Mutating an antibody Fv against the phosphocarrier protein HPr

The starting design was an antibody Fv that sat across a mostly helical face of the phosphocarrier protein HPr from an unclassified Anaerotruncus. The effects described here, like the structures, are computational, with each verdict coming from a prediction and none from an assay.

Target: MKEFHYTIRDELGLHARPASLLVKKAGELSSRIVVVKKGRKVDARRLFGVMSLGIRCGDAIKFKLEGPKEEEEAELLKRFCENTF

Starting design: VH: QVQLVQSGAEVKKPGASVKVSCRASGYTDSLYAISWVRQAPGQGLEWMGWILHVNGQTDYSQKLQGRVTMTTDTSTNTVYMELRTLQSDDTAVYYCARIEEDEDYGSYPSGLDVWGQGTTVTVSS VL: DVVMTQSPLSLPVTLGQPASISCRSSQSLLDSNGNNYLNWFQQGPGQSPRRLIYKASNRSSGVPDRFSGSGSGTDFTLKISRVEAEDVGVYYCMQDHELRFTFGGGTKVEIK

Backbone model:
């Protein structure tokens, strides 16, 4: 299990476009990835699940990764977030 | 089975607005969005936008941005599409159609699997 | 926007004969997970559209097996193995890759 926190910088939050990019990125990785906001957990590969979290600019969220490549994929995902939202 | 039932036909004058409803019945456990698609007489299909039922998040086509507003009433499983500042070329059949979340890995929504019966909107002076 | 181009625009067919409709996208609809975000719809006269095929080749529930979809990336084909009278209408392809949908211009299938 590897986890990290991320604070959303996109002015419109994790809206449809960045949410779609996250879902696509999560599908490319081998780890099981969960997005957590205020105790609510959704699979990062589920677009409408991610969008249902209502993530806004400035919200802090947590990613949890589990799998053989969890360490390296957590770093990849963190860089992806920094460049995308 | 999921059914989408739309409100009845409307006749409007230029400059007016129209609000079409789309009620989902028989739906169950999946998250979904409702897409709106219109078809002018003798023309093809034109995507207008979609709304996520659970929280009302929307995305609109660039062409209609600023004229269209979609809303949701979760207590009645109903979404609404309002098109403002109507012109004669807004005369069309307006369809609602479901976007259901795909269960597959890295899934995006799978097409428009269920369609409403359509609502004819006629804009004439 | 992703532009979808269908051909032919009009397709006169003989009952019992095969039919084939082509759809081309201005950019690849294939993602890194192997999904092609291409759908086919049929709209009979006076009716709502109905989905025939999703993700390029998967037949929707209740769609007869005479309909098949194929293709990948930018080039896609819908085939009807033996046209029946109920198959008349307009066929549309649609991409759903980035949640901003675009339709092809349509192919009118009619009995000659």
């Amino acid at each position: 299990m590897k986890e990290f926190h991320y604070t959303i910088r996109d002015e419109l939050g994790l809206h449809a476009r960045p949410a779609s990019l996250l879902v696509k990125k999560a599908g490319e990785l081998s780890s099981r990835i969960v997005v957590v906001k205020k105790g609510r957990k959704v699979d990062a590969r589920r677009l409408f699940g991610v969008m249902s979290l209502g993530i806004r600019c400035g919200d802090a969220i947590k990613f949890k990764l589990e799998g053989p490549k969890e360490e390296e994929e957590a770093e990849l995902l963190k860089r992806f977030c920094e460049n995308t939202f | 089975q999921v059914q989408l039932v739309q409100s009845g036909a409307e006749v409007k004058k230029p400059g007016a607005s129209v609000k079409v409803s789309c009620r989902a019945s028989g739906y169950t456990d999946s998250l979904y969005a409702i897409s709106w698609v219109r078809q002018a007489p003798g023309q093809g299909l034109e995507w207008m936008g979609w709304i996520l039922h659970v929280n009302g998040q929307t995305d609109y086509s660039q062409k209609l941005q600023g004229r269209v507003t979609m809303t949701t009433d979760t207590s009645t499983n109903t979404v609404y599409m309002e098109l403002r500042t109507l012109q004669s070329d807004d005369t069309a059949v307006y369809y609602c159609a479901r976007i259901e979340e795909d269960e597959d890995y890295g899934s995006y929504p799978s097409g428009l699997d269920v369609w409403g019966q359509g609502t004819t909107v006629t804009v004439s002076s | 926007d992703v532009v979808m181009t269908q051909s032919p625009l009009s397709l006169p067919v003989t009952l019992g004969q095969p039919a084939s409709i082509s759809c081309r996208s201005s950019q690849s609809l294939l993602d890194s997970n192997g999904n092609n975000y291409l759908n086919w719809f049929q709209q009979g006269p006076g009716q709502s559209p109905r989905r025939l095929i999703y993700k390029a080749s998967n037949r929707s529930s209740g769609v007869p097996d005479r309909f098949s979809g194929s293709g990948s990336g930018t080039d896609f084909t819908l085939k009807i193995s033996r046209v029946e009278a109920e198959d008349v209408g307009v066929y549309y392809c649609m991409q759903d890759h980035e949640l901003r949908f675009t339709f092809g211009g349509g192919t009118k299938v009619e009995i000659k």

HC and LC mean the antibody's heavy and light chains, each numbered sequentially along the sequence shown, without Kabat or similar conventions. HC L31, A33, L52, I99, E101 and P109 surrounded target F48, while HC W50, L52, N55 and Q57 met target M51. CDR-H3 also reached target S20, V23 and K24 on one side and R45 and R46 on the other. LC E98 formed a salt bridge with target R17, LC L99 lay against target L47, and CDR-L1 touched target G27 and E28.

The first mutant was HC Y108L, in CDR-H3. The tyrosine had rested on target S20, V23 and K24 and hydrogen bonded to the S20 backbone. Applied to this binder, the mutation was predicted to be beneficial for binding, and it was kept. Leucine gave up the hydrogen bond but held all three neighbours, and LC N33 gained a bond to the target K24 backbone. A compact aliphatic side chain probably suited the valine and the greasy stem of the lysine better than a ring did.

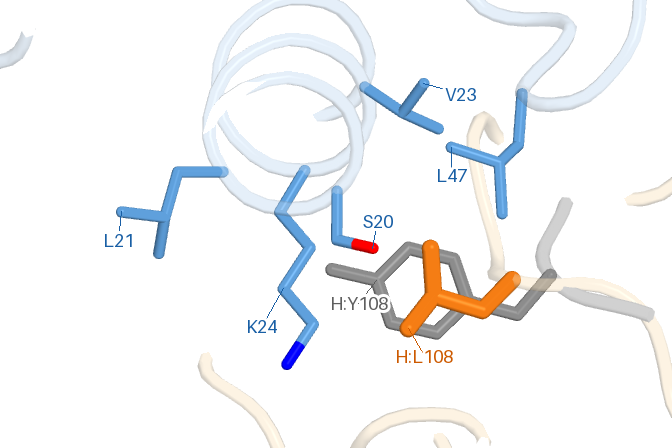
HC Y108L near target S20, V23 and K24, with the old side chain gray, the new one orange and target residues blue. Throughout, dashed lines are the polar contacts of just the one model drawn; the text goes by what most predictions agree on, which may be fewer bonds.

HC Q57Y replaced a CDR-H2 glutamine that, in the best design so far, touched target M51 and hydrogen bonded to its backbone. This variant's predicted affinity increased, so it was carried forward too. Tyrosine spanned target H15 and M51 and bonded to the backbone of A16 instead. HC W50 also picked up target F48, and LC D31 picked up target K24. The ring likely covered more surface while still offering a polar tip.

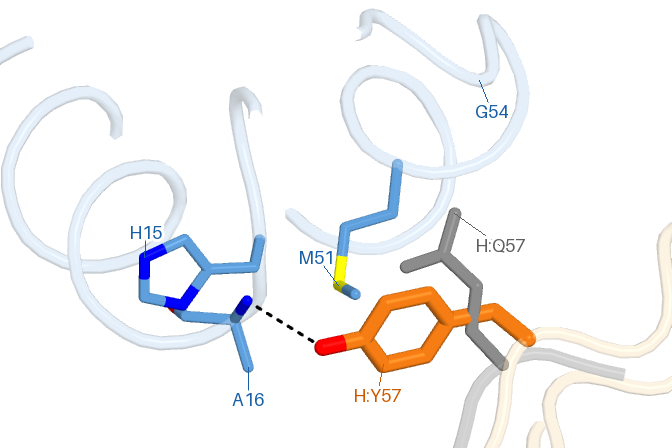
HC Q57Y beside target H15, A16, M51 and G54.

HC Y57E then exchanged that tyrosine, with its contacts to target H15, A16 and M51, for an acid. After the mutation, the modelled binder held on more loosely than the best design so far. Glutamate kept the same partners, including the backbone bond, and LC N33 gained target E28, but the new HC W50 and LC D31 contacts disappeared. A charged group was presumably a poorer cover for methionine than an aromatic ring.

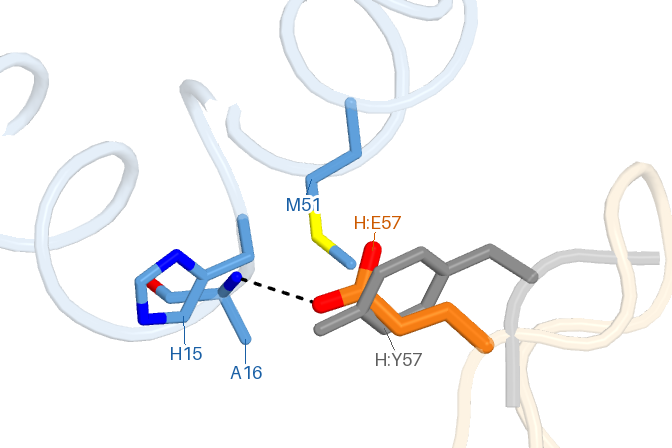
HC Y57E with target H15, A16 and M51.

HC A33M lengthened a CDR-H1 residue that sat against target F48. What it did to predicted binding was weaken it sharply. Methionine reached both target F48 and M51, but HC W50 lost F48, and the bonds from HC Y57 and LC N33 to the target backbone broke. There was probably little spare room, so the extra bulk nudged the partners out of register.

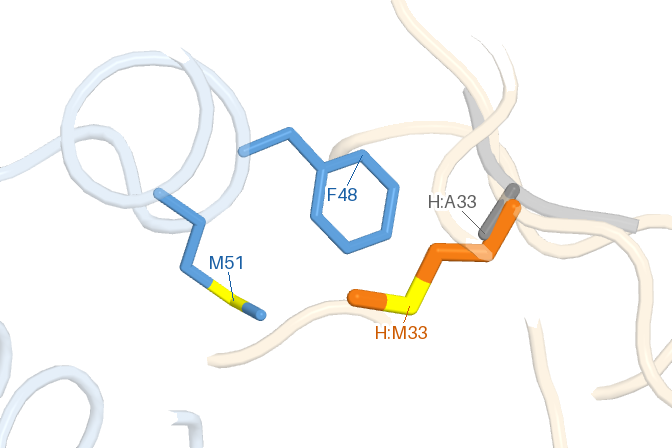
HC A33M next to target F48 and M51.

LC L99V shortened the CDR-L3 leucine that lay against target L47. Honestly, this mutant looked like a step backward in the prediction. Valine touched target A16 instead, and HC E101 lost its hydrogen bond to the target L47 backbone. Leucine's extra reach seemed to matter for covering that hydrophobic side chain.

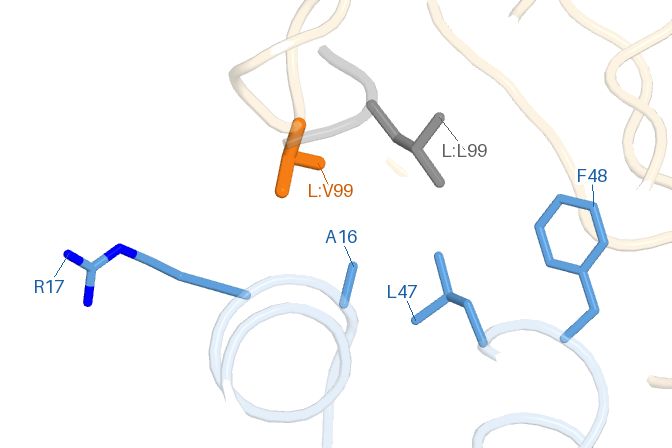
LC L99V among target A16, R17, L47 and F48.

The next change was HC D102Y, at a CDR-H3 aspartate that only grazed target R46. The computed hold on the target was about the same as in the best design so far, and the mutation was not kept. Tyrosine was just as marginal a contact. HC V54 gained target S52, while LC D31 and N33 let go of target K24. The position probably lay too far out for its chemistry to count for much.

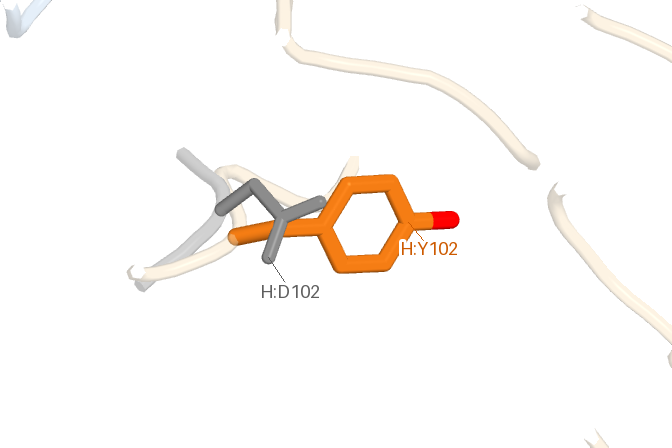
HC D102Y, with no target residue near enough to be drawn.

HC L108Y put the original tyrosine back in place of the leucine on target S20, V23 and K24, now with HC Y57 present. The reversal was predicted to be detrimental to binding. The ring touched target K24 and L47 and left S20 and V23, which supported the idea that leucine fitted this helix surface better.

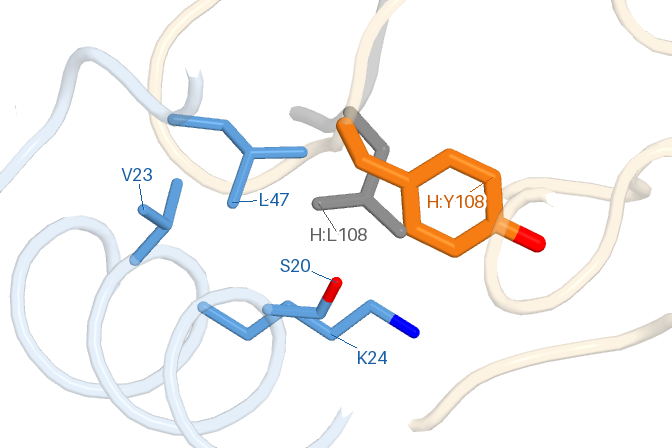
HC L108Y with target S20, V23, K24 and L47.

HC R108 was also tried, through the mutation L108R, again replacing the leucine that covered target S20, V23 and K24. Predicted affinity fell far below that of the best design so far. Arginine found no stable partner, and LC D31 and N33 both lost target K24. A positive charge beside a lysine, on an otherwise fairly nonpolar patch, was a plausible cause.

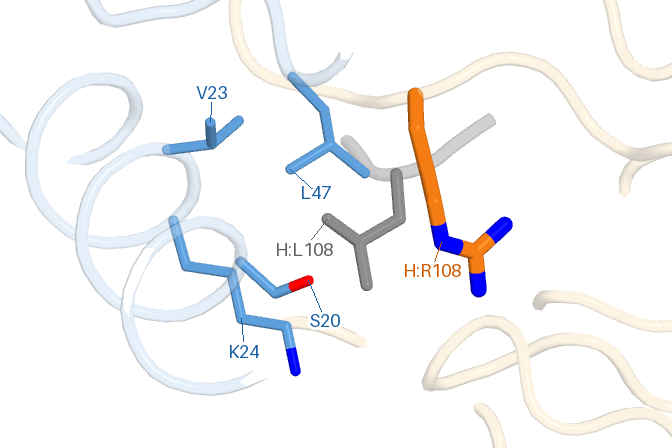
HC L108R with target S20, V23, K24 and L47.

HC Y57F removed only the hydroxyl from the tyrosine that touched target H15 and M51 and bonded to the A16 backbone. Afterwards the binder was expected to grip more loosely than the best design so far. Phenylalanine kept the packing but could not make the bond. Glutamate had kept the bond without a ring and also fallen short, so this position appeared to want both.

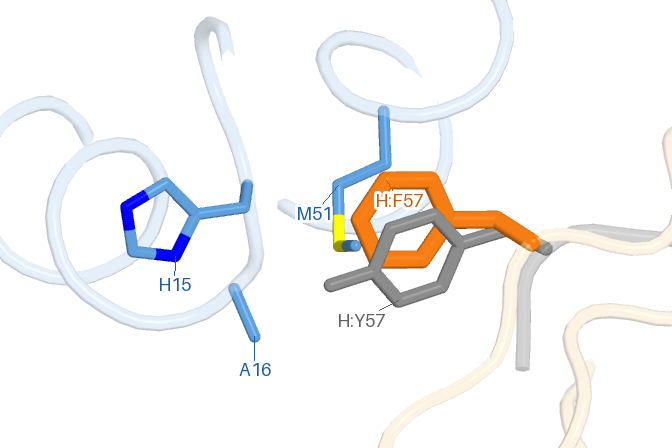
HC Y57F beside target H15, A16 and M51.

HC Y105F made the same substitution in CDR-H3, where the tyrosine leaned on target R45 and R46. This left predicted binding essentially as it was, and tyrosine stayed. Phenylalanine retained target R45 but not R46, and HC E101 lost its bond to the target L47 backbone. This hydroxyl seemed dispensable, and losing that bond was evidently not always costly.

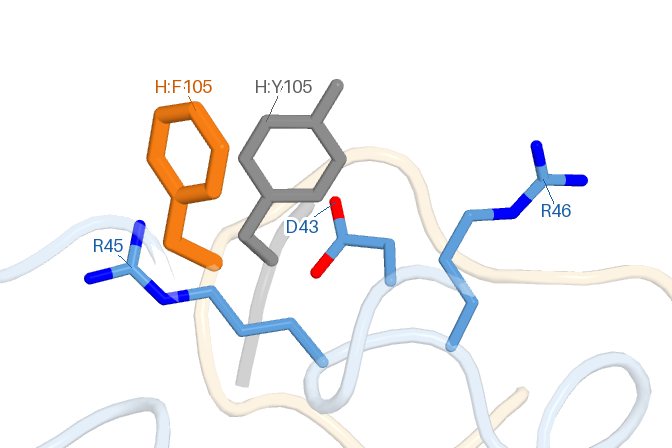
HC Y105F near target D43, R45 and R46.

HC G106Y and LC D31S came together. The glycine had skimmed target V23, K24, G27 and R45, and the aspartate had rested on target K24. In the model, the double mutant looked like a step backward. Tyrosine settled on target G27, serine scarcely reached K24, and LC N33 lost its bond to the K24 backbone. Either a less flexible CDR-H3 or the loss of an acid near the lysine could have been responsible.

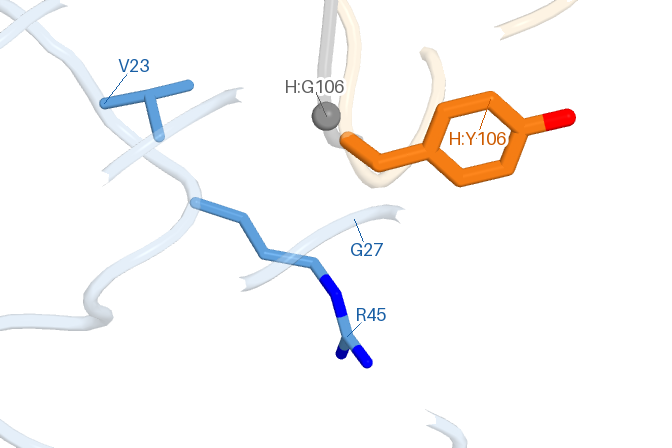
HC G106Y, one half of the double mutant, near target V23, G27 and R45.

Another pair, HC Y105P/P109I, replaced the tyrosine on target R45 and R46 and the proline on target L47 and F48. The predicted hold was tighter, and this became the best design so far. HC P105 kept target R45, while HC I109 only brushed target L47 and F48. HC V54 gained target S52, but HC W50 lost target F48 and LC N33 lost its backbone bond. These contacts did not explain the gain. Moving a proline may have favored a better loop shape, but neither mutation could be credited alone.

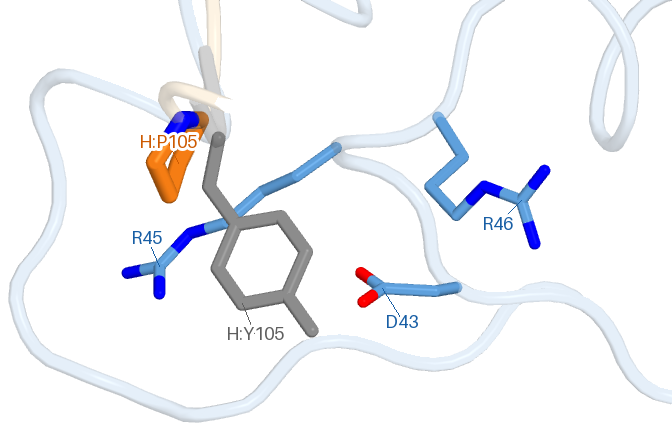
HC Y105P, made together with HC P109I, near target D43, R45 and R46.

HC G106W was made on that new background, where the glycine lightly touched target V23, K24 and G27. It was predicted to be detrimental to binding. Tryptophan lay on target G27, as did HC P105, while HC N55 reached target S52 and LC D31 formed a salt bridge with target K24. The added contacts did not account for a loss. Both mutants with a ring here had fared worse, hinting that the loop needed glycine's small size or backbone freedom.

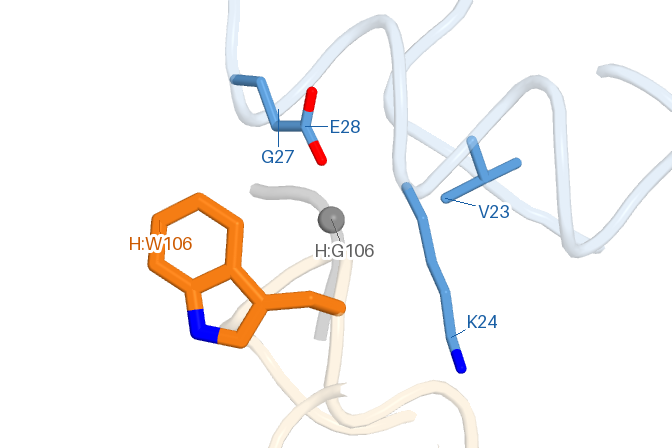
HC G106W with target V23, K24, G27 and E28.

HC P105W replaced the proline resting on target R45. This variant's computed affinity dropped steeply relative to the best design so far. Tryptophan still touched R45, so the contacts offered no explanation. Tyrosine and phenylalanine had been comparable in the earlier loop, so either tryptophan was too large or the loop containing HC I109 depended on this proline.

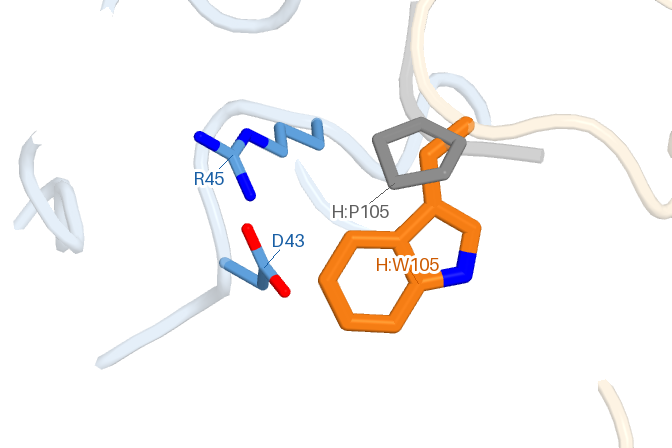
HC P105W next to target D43 and R45.

HC I109M changed the isoleucine that brushed target L47 and F48. After it, the modelled binder held on much more loosely than the best design so far. Methionine packed against target F48, HC W50 regained F48, LC N33 regained its bond to target K24, and LC L99 reached target A16. More contacts again did not mean a better design. Proline and isoleucine both restrict the backbone, so a flexible methionine may have supported the loop less well.

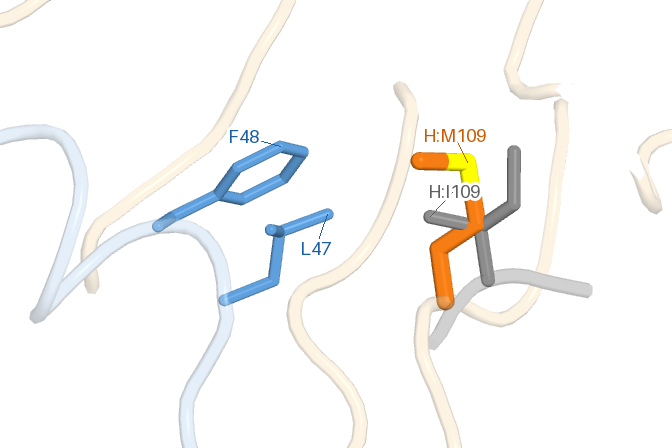
HC I109M beside target L47 and F48.

HC L52R/N55I altered two CDR-H2 residues, the leucine on target F48 and M51 and the asparagine bonded to the M51 backbone. Predicted binding was far weaker. No reliable pose emerged, so the new contacts could not be read. Arginine would put a charge against the hydrophobic patch, and isoleucine's side chain cannot hydrogen bond, but their effects were not separated.

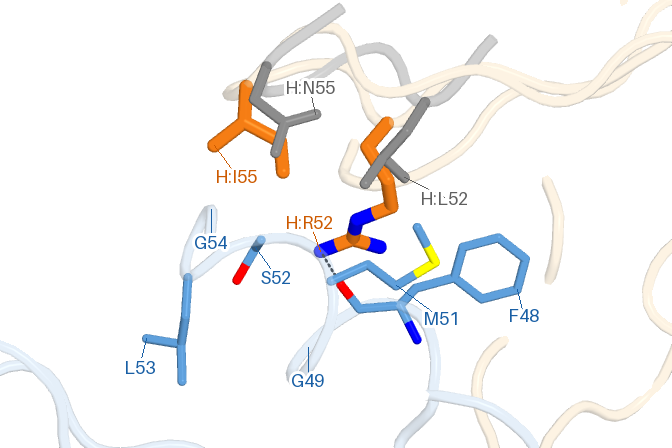
HC L52R/N55I with target F48, G49, M51, S52, L53 and G54.

The best design overall was HC Q57Y/Y105P/Y108L/P109I with the LC unchanged. It was predicted to bind far better than the starting design, and its interface was modelled with confidence.

Final design: VH: QVQLVQSGAEVKKPGASVKVSCRASGYTDSLYAISWVRQAPGQGLEWMGWILHVNGYTDYSQKLQGRVTMTTDTSTNTVYMELRTLQSDDTAVYYCARIEEDEDPGSLISGLDVWGQGTTVTVSS VL: DVVMTQSPLSLPVTLGQPASISCRSSQSLLDSNGNNYLNWFQQGPGQSPRRLIYKASNRSSGVPDRFSGSGSGTDFTLKISRVEAEDVGVYYCMQDHELRFTFGGGTKVEIK

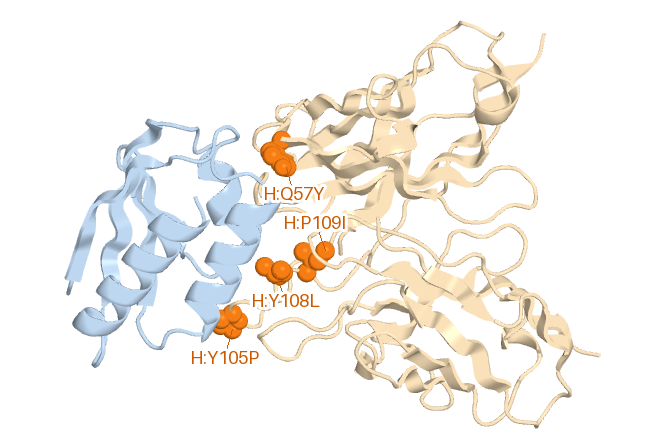
The whole final complex, with the target pale blue, the binder pale orange and the side chains that differ from the start as orange spheres.

For this target, the predictions favored a snug, mostly nonpolar cover over target L47, F48 and M51, supplied by a small HC A33, by HC W50, L52 and I99, and by a full-length leucine at LC 99. Around it, they favored tyrosine at HC 57, with both its ring and its bond to the target A16 backbone, and leucine at HC 108 on target S20, V23 and K24. The final model also had HC N55 bonded to the target M51 backbone, HC E101 paired with target R46 and the L47 and F48 backbone, and LC E98 paired with target R17, though none of these three was mutated alone.

In CDR-H3, the predictions favored HC P105 and I109 together, with glycine left at HC 106. They went against extra bulk at HC 33 or 106, tryptophan at HC 105, methionine at HC 109, the charged residues tried at HC 57 and 108, and the HC L52R/N55I pair. Fit and loop shape appeared to matter more than simply adding contacts.